The target is a bacterial PAS domain-containing protein.

Target sequence: MRQGPHDELPIDRLFEESSDPVYIIDPPRDRIVEANAAGCRMLEYTREELLATPISDIHPAELPQLQTFFDVALADGANWTIALSCRTKSGKFLPTELALYLLDTGKELYVVGLLRDRSEHRG

Starting minibinder sequence: NEGPFGLSEEEEEEFILMAAAMMALFEEAKEEDGDMSMEKFMKQVKREKKEDPEAFKEKVREKMKELQ

Co-folded model of the target and the binder:
Amino acid sequence: MRQGPHDELPIDRLFEESSDPVYIIDPPRDRIVEANAAGCRMLEYTREELLATPISDIHPAELPQLQTFFDVALADGANWTIALSCRTKSGKFLPTELALYLLDTGKELYVVGLLRDRSEHRG
Amino acid sequence: NEGPFGLSEEEEEEFILMAAAMMALFEEAKEEDGDMSMEKFMKQVKREKKEDPEAFKEKVREKMKELQ
């Protein structure tokens, strides 16, 4: 019934349509490599804009902490924090929960970032 | 051949599938443990990867197969 003649990968839809903001990032190059729709909406960027925006511009006031956070994730394979905030394109600062998981293909090291807005959890 | 990301199309698809697998594993952990948080889940991931990285990779690959 849902199976049309097209050869679509269900996982691409799962990634894109998830309500959780998800990013694939390249910390040594200071770049976002991919983002799903929720991730774009959360930061108020289009996908093309995010791929052109340095990660350091999204965390402008916290560069030493950001660098350490990424370094630990690359060394340990994972890291987690609530201490970093993101700046949206409109200039709003969001308190966030950020989880990083290292992806290693043998050729390149990339990181999956799971980001949650903590604004609802005041308290 | 390097794209802007330094990955082949096949490698990029694998990264997306691995990310989806991690998201699914987190959802399962929340169903099994009502007190599961992202912090607890990521501590478990870090511990599992350190203790037996090949077993962890296989766990993720099995989840990837389920999602395909």
């Amino acid at each position: 019934m849902r199976q049309g003649p097209h050869d679509e990968l269900p996982i691409d839809r799962l990634f894109e349509e998830s309500s959780d903001p998800v990013y694939i990032i390249d910390p040594p190059r200071d770049r976002i490599v991919e983002a799903n729709a929720a991730g774009c909406r959360m930061l108020e960027y289009t996908r093309e804009e995010l791929l052109a925006t340095p990660i350091s511009d999204i965390h402008p006031a916290e560069l030493p902490q950001l660098q350490t956070f990424f370094d630990v994730a690359l060394a340990d394979g994972a890291n987690w924090t609530i201490a970093l905030s993101c700046r949206t394109k409109s200039g709003k600062f969001l308190p966030t929960e950020l989880a990083l998981y290292l992806l290693d293909t043998g050729k390149e090291l990339y990181v999956v970032g799971l980001l949650r807005d903590r604004s609802e959890h005041r308290g | 051949n390097e794209g802007p990301f330094g990955l082949s199309e096949e490698e990029e698809e694998e990264f997306i599938l691995m990310a989806a697998a991690m998201m699914a594993l987190f959802e399962e952990a929340k169903e099994e443990d009502g007190d599961m948080s992202m912090e607890k889940f990521m501590k478990q991931v870090k511990r599992e990867k350190k203790e037996d990285p090949e077993a962890f990779k296989e766990k993720v690959r099995e989840k990837m197969k389920e999602l395909q």

The structures and all effects on binding described here were computed by a predictive model, not measured.

The first candidate changed the binder's glycine 6 to asparagine, and predicted binding stayed about the same. The model could not place the binder on the target reliably with either residue in this loop, so there were no contacts to compare. The starting design remained the current lead.

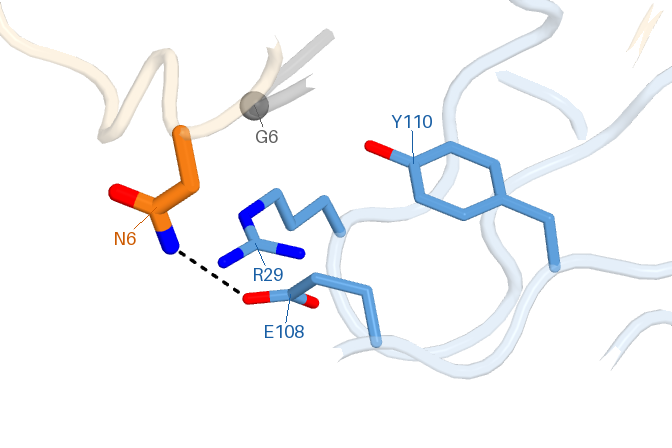
Glycine 6 to asparagine near the target's Arg29, Glu108 and Tyr110, with the old side chain in gray, the new one in orange and target residues in blue. Only one of the repeated predictions is pictured each time, with dashes for its possible hydrogen bonds; some don't hold up in repeat predictions, and the text doesn't count them.

Changing phenylalanine 56 to leucine, in the binder's third helix, also scored level with the current lead. The placement of Phe56 had been uncertain, and the smaller leucine found no consistent partner on the target. The substitution was dropped.

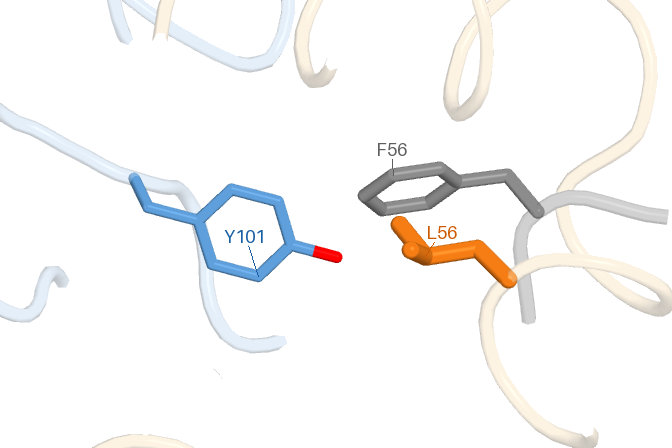
Phenylalanine 56 to leucine, shown with the target's Tyr101.

The substitution of phenylalanine 15 to leucine, in the first helix, scored far above the starting design. Where there had been no dependable binding mode, the binder's Leu15 now nestled against the target's Ile24, Leu103, Thr105 and Tyr110. Both side chains are hydrophobic, so the difference was probably one of shape: a compact, branched leucine may fit this largely nonpolar patch where a rigid ring could not. This candidate became the current lead.

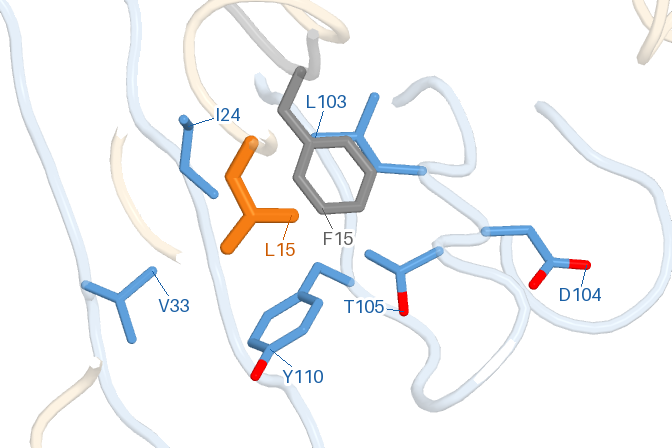
Phenylalanine 15 to leucine among the target's Ile24, Val33, Leu103, Asp104, Thr105 and Tyr110.

Changing glutamate 66 to tyrosine, near the end of the third helix, made no real difference to predicted binding. Neither residue kept in touch with the target, so the aromatic ring had nothing there to bury itself against. A salt bridge between the binder's Glu11 and the target's Lys107 disappeared without evident cost. Glu66 was retained.

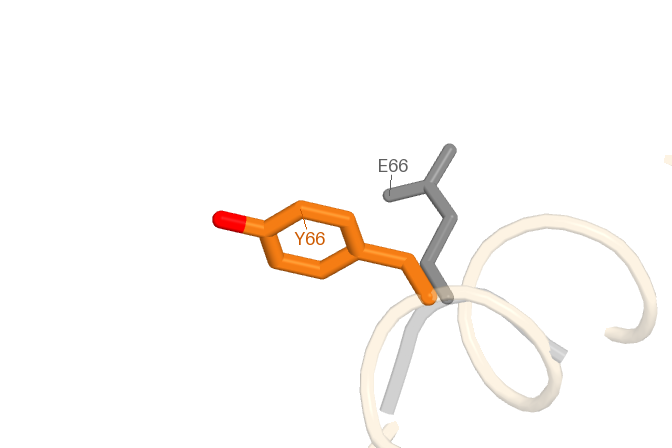
Glutamate 66 to tyrosine, with no target residue near enough to be drawn.

With methionine 18 changed to alanine, in the first helix, predicted binding was much weaker. The methionine had lain across the target's Leu103 and Asp104, whereas alanine reached only Leu103. Other contacts shifted too. A few formed, but the binder's Leu7, Ala24 and Phe26 parted from the target's Val33, Leu14 and Leu114, respectively. A side chain long enough to cover this stretch of target strand may help seat the whole helix. The current lead kept Met18.

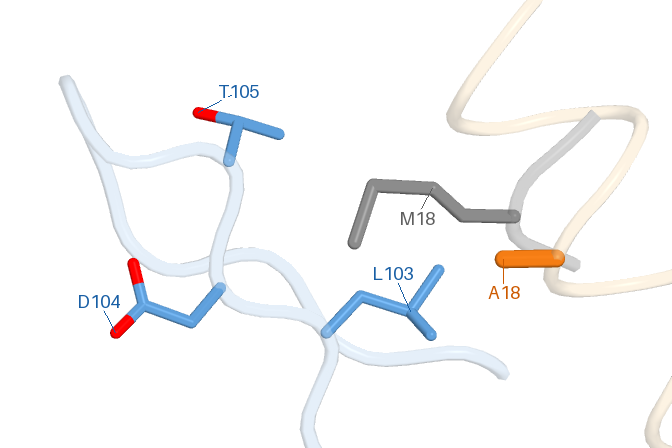
Methionine 18 to alanine beside the target's Leu103, Asp104 and Thr105.

Changing phenylalanine 5 to asparagine, in the binder's opening loop, was predicted to strengthen binding. The phenylalanine had made no lasting contact, while asparagine settled against the target's Val33 and Leu51. A small polar residue may have let the loop lie closer to the target than an unanchored ring allowed. The binder's Met23 also gained the target's Phe15, although the binder's Glu11, Ala24 and Phe41 each lost a contact. Asn5 joined Leu15 in the current lead.

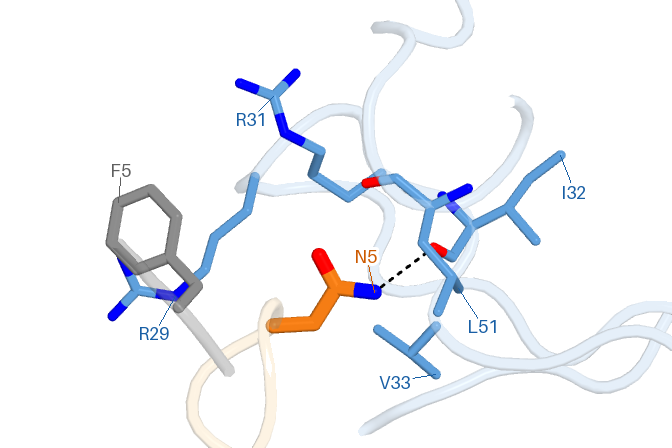
Lysine-free loop substitution phenylalanine 5 to asparagine, shown with the target's Arg29, Arg31, Ile32, Val33 and Leu51.

A candidate with lysine 57 changed to aspartate, in the third helix, scored about even with the current lead. The lysine had only grazed the target's Asp104, and the aspartate made no regular contact. Reversing a charge near an acidic residue could be costly in a close pairing, so the indifference suggested that this one was loose. The substitution was not kept.

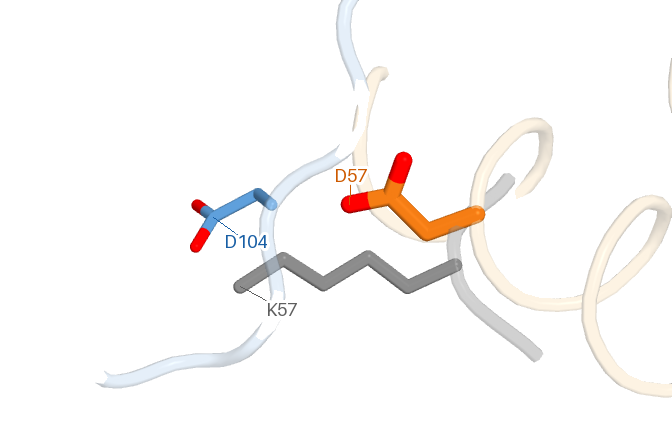
Lysine 57 to aspartate, shown with the target's Asp104.

Changing glutamate 12 to glutamine, in the first helix, left predicted binding essentially unchanged. The glutamate had formed a salt bridge with the target's Arg47 while pressing against the similarly charged Glu34. Neutral glutamine gave up the salt bridge and hydrogen bonded to Glu34 instead. The lost attraction and the relieved repulsion may have roughly cancelled, and Glu12 stayed.

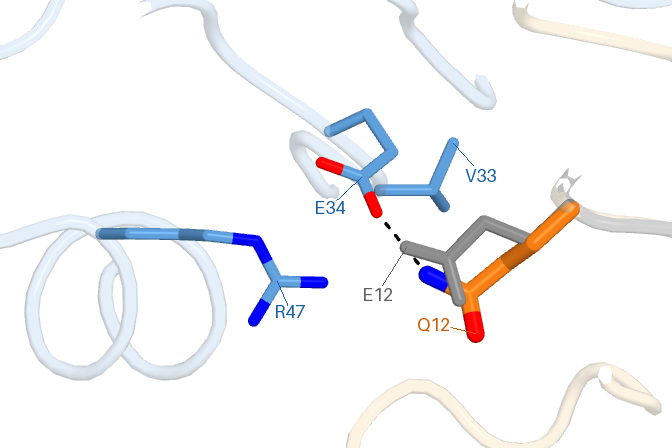
Glutamate 12 to glutamine near the target's Val33, Glu34 and Arg47.

The substitution of lysine 57 to serine scored neither above nor below the current lead to any clear degree. The short serine lost the faint contact with the target's Asp104, and the binder's Met23 and Met42 lost the target's Leu14 and Ala78. With positive, negative and neutral residues all faring alike, position 57 appeared to contribute little. The lysine remained.

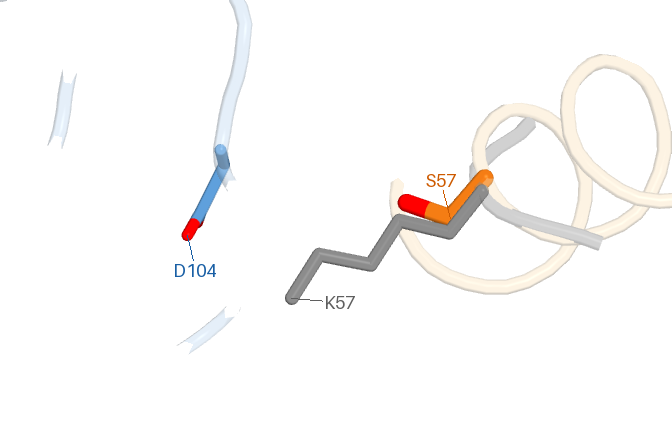
Lysine 57 to serine, shown with the target's Asp104.

Changing alanine 19 to leucine, in the first helix, was predicted to weaken binding sharply. The alanine's methyl group had fitted against the target's Phe15, Ile24 and Val112. Leucine touched all of these and Val22 as well, but a longer list of neighbors did not mean a better fit. The space was probably already filled, so extra bulk may have crowded the site and disturbed the seating of the helix. Ala19 was kept.

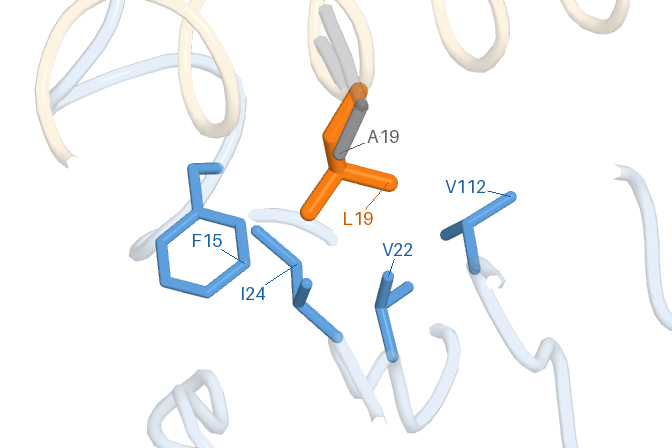
Alanine 19 to leucine among the target's Phe15, Val22, Ile24 and Val112.

When isoleucine 16 was changed to serine, also in the first helix, the candidate scored below the current lead. Isoleucine had rested on the target's Ile11, Phe15 and Glu34, while serine merely brushed Asp12 and Ile24. The binder's Glu12 and Met23 also lost their packing with the target's Glu34 and Leu14. A small hydroxyl-bearing side chain likely left too much of this hydrophobic surface uncovered, and the substitution was discarded.

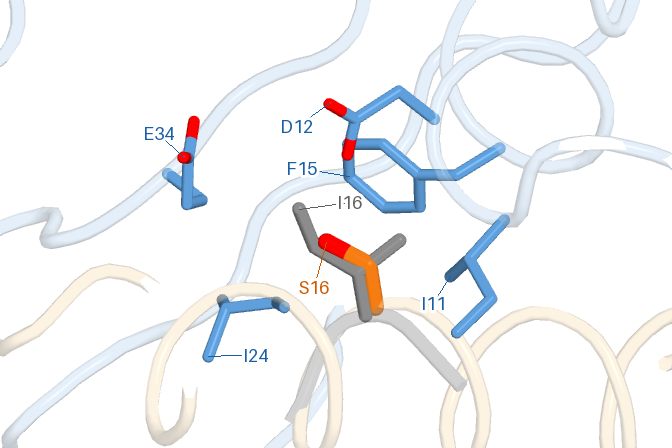
Isoleucine 16 to serine, shown with the target's Ile11, Asp12, Phe15, Ile24 and Glu34.

Changing isoleucine 16 to methionine likewise gave weaker predicted binding. Methionine preserved the contacts with the target's Phe15 and Glu34 but missed Ile11, and the binder's Met23 came away from the target's Leu14 and Phe15. Hydrophobicity alone therefore seemed insufficient. Isoleucine's stiff, branched shape may suit this site better than either a flexible chain or a small polar group. Ile16 stayed in the current lead.

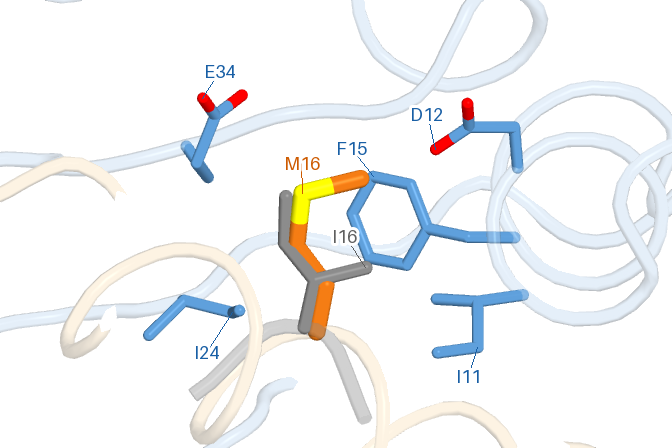
Isoleucine 16 to methionine, shown with the target's Ile11, Asp12, Phe15, Ile24 and Glu34.

A change of methionine 18 to glutamine scored on a par with the current lead. In that lead, the methionine touched the target's Leu103, Asp104 and Thr105. Glutamine kept the first two and added a hydrogen bond to the backbone of Asp104. Set beside the alanine result, this suggested that position 18 needed reach more than a purely nonpolar side chain. With no predicted gain, Met18 was retained.

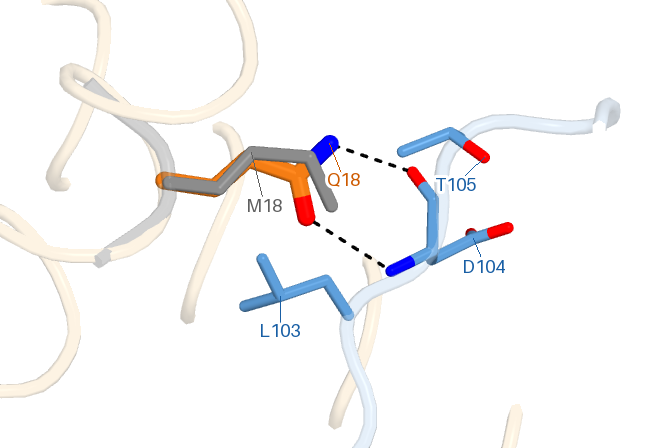
Methionine 18 to glutamine beside the target's Leu103, Asp104 and Thr105.

With methionine 22 changed to phenylalanine, in the first helix, predicted binding was stronger. Methionine had touched only the target's Tyr101, whereas the ring also reached Val112 and Leu114. A broad, flat side chain probably covered these hydrophobic strand residues more completely. Elsewhere, the binder's Leu7 and Val60 gained the target's Tyr110 and Tyr101, and the backbone of the binder's Glu39 hydrogen bonded to the target's Glu97. Contacts with the target's Ala78 loosened, and the binder's Ile16 lost the target's Ile11, so that contact alone was unlikely to explain the results at position 16. Phe22 was carried into the current lead alongside Asn5 and Leu15.

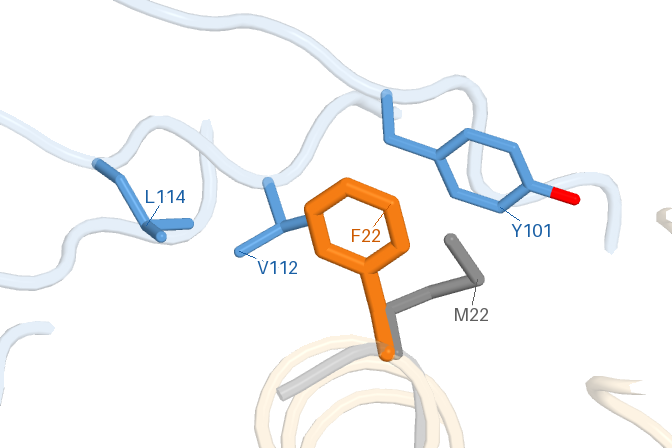
Methionine 22 to phenylalanine against the target's Tyr101, Val112 and Leu114.

Changing glutamate 39 to asparagine, in the second helix, had no appreciable effect on predicted binding. Both residues leaned on the target's Trp80 and made a backbone hydrogen bond to its Glu97. A bond made by the main chain can survive a change of side chain, which may explain the tolerance. Glu39 stayed.

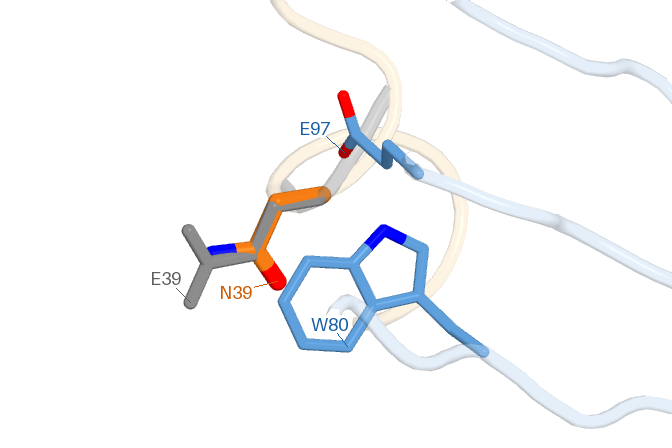
Glutamate 39 to asparagine beside the target's Trp80 and Glu97.

A candidate with glutamate 12 changed to aspartate scored about the same as the current lead. The shorter acid still sat against the target's negatively charged Glu34 but no longer formed the salt bridge with Arg47. Since the bridge was lost here without any relief of repulsion, it probably counted for little, making a cancellation of large effects in the glutamine candidate less likely. The substitution was not adopted.

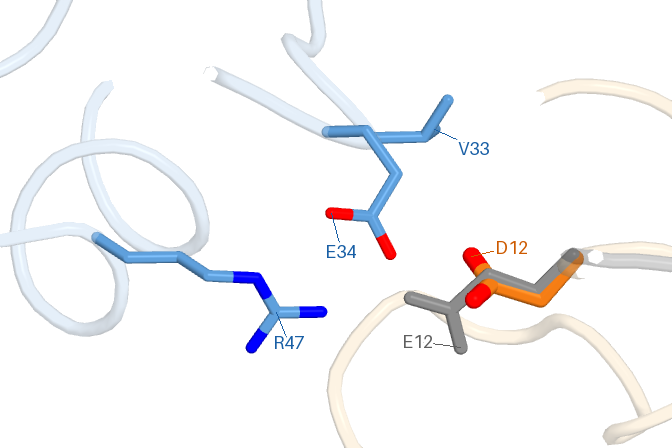
Glutamate 12 to aspartate near the target's Val33, Glu34 and Arg47.

The best design combined phenylalanine 5 to asparagine, phenylalanine 15 to leucine and methionine 22 to phenylalanine. It scored far above the starting design, and its interface was predicted with confidence.

Final minibinder sequence: NEGPNGLSEEEEEELILMAAAFMALFEEAKEEDGDMSMEKFMKQVKREKKEDPEAFKEKVREKMKELQ

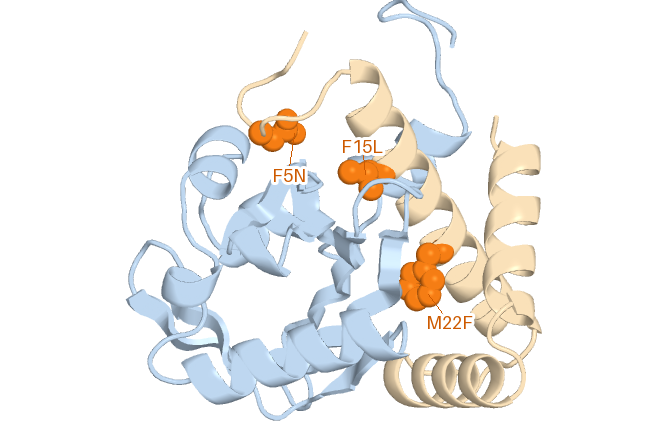
The final complex, with the target in pale blue, the binder in pale orange and the side chains that differ from the start as orange spheres.

The predictions favored a binder whose first helix closely matched the target's hydrophobic surface. That meant leucine rather than phenylalanine at binder position 15, against the target's Ile24, Leu103, Thr105 and Tyr110, and an aromatic ring at 22, over its Tyr101, Val112 and Leu114. Between them, the model preferred a branched isoleucine at 16, a long side chain such as methionine or glutamine at 18, and a small alanine at 19, facing the target's Phe15, Ile24 and Val112.

Around this core, asparagine was favored at binder position 5, where in the final model it touched the target's Val33 and Leu51 and hydrogen bonded to the Val33 backbone. The binder's Met38 and Met42 covered the target's Trp80 and Ala99, and its Val45, Phe56 and Val60 gathered around the target's Tyr101, though the importance of these contacts was not established. Altering charge or length at binder positions 12, 39, 57 and 66 brought no predicted benefit. The changes to avoid, according to the predictions, were adding bulk at 19, cutting 18 back to alanine, and replacing the isoleucine at 16 with a small polar or long flexible residue.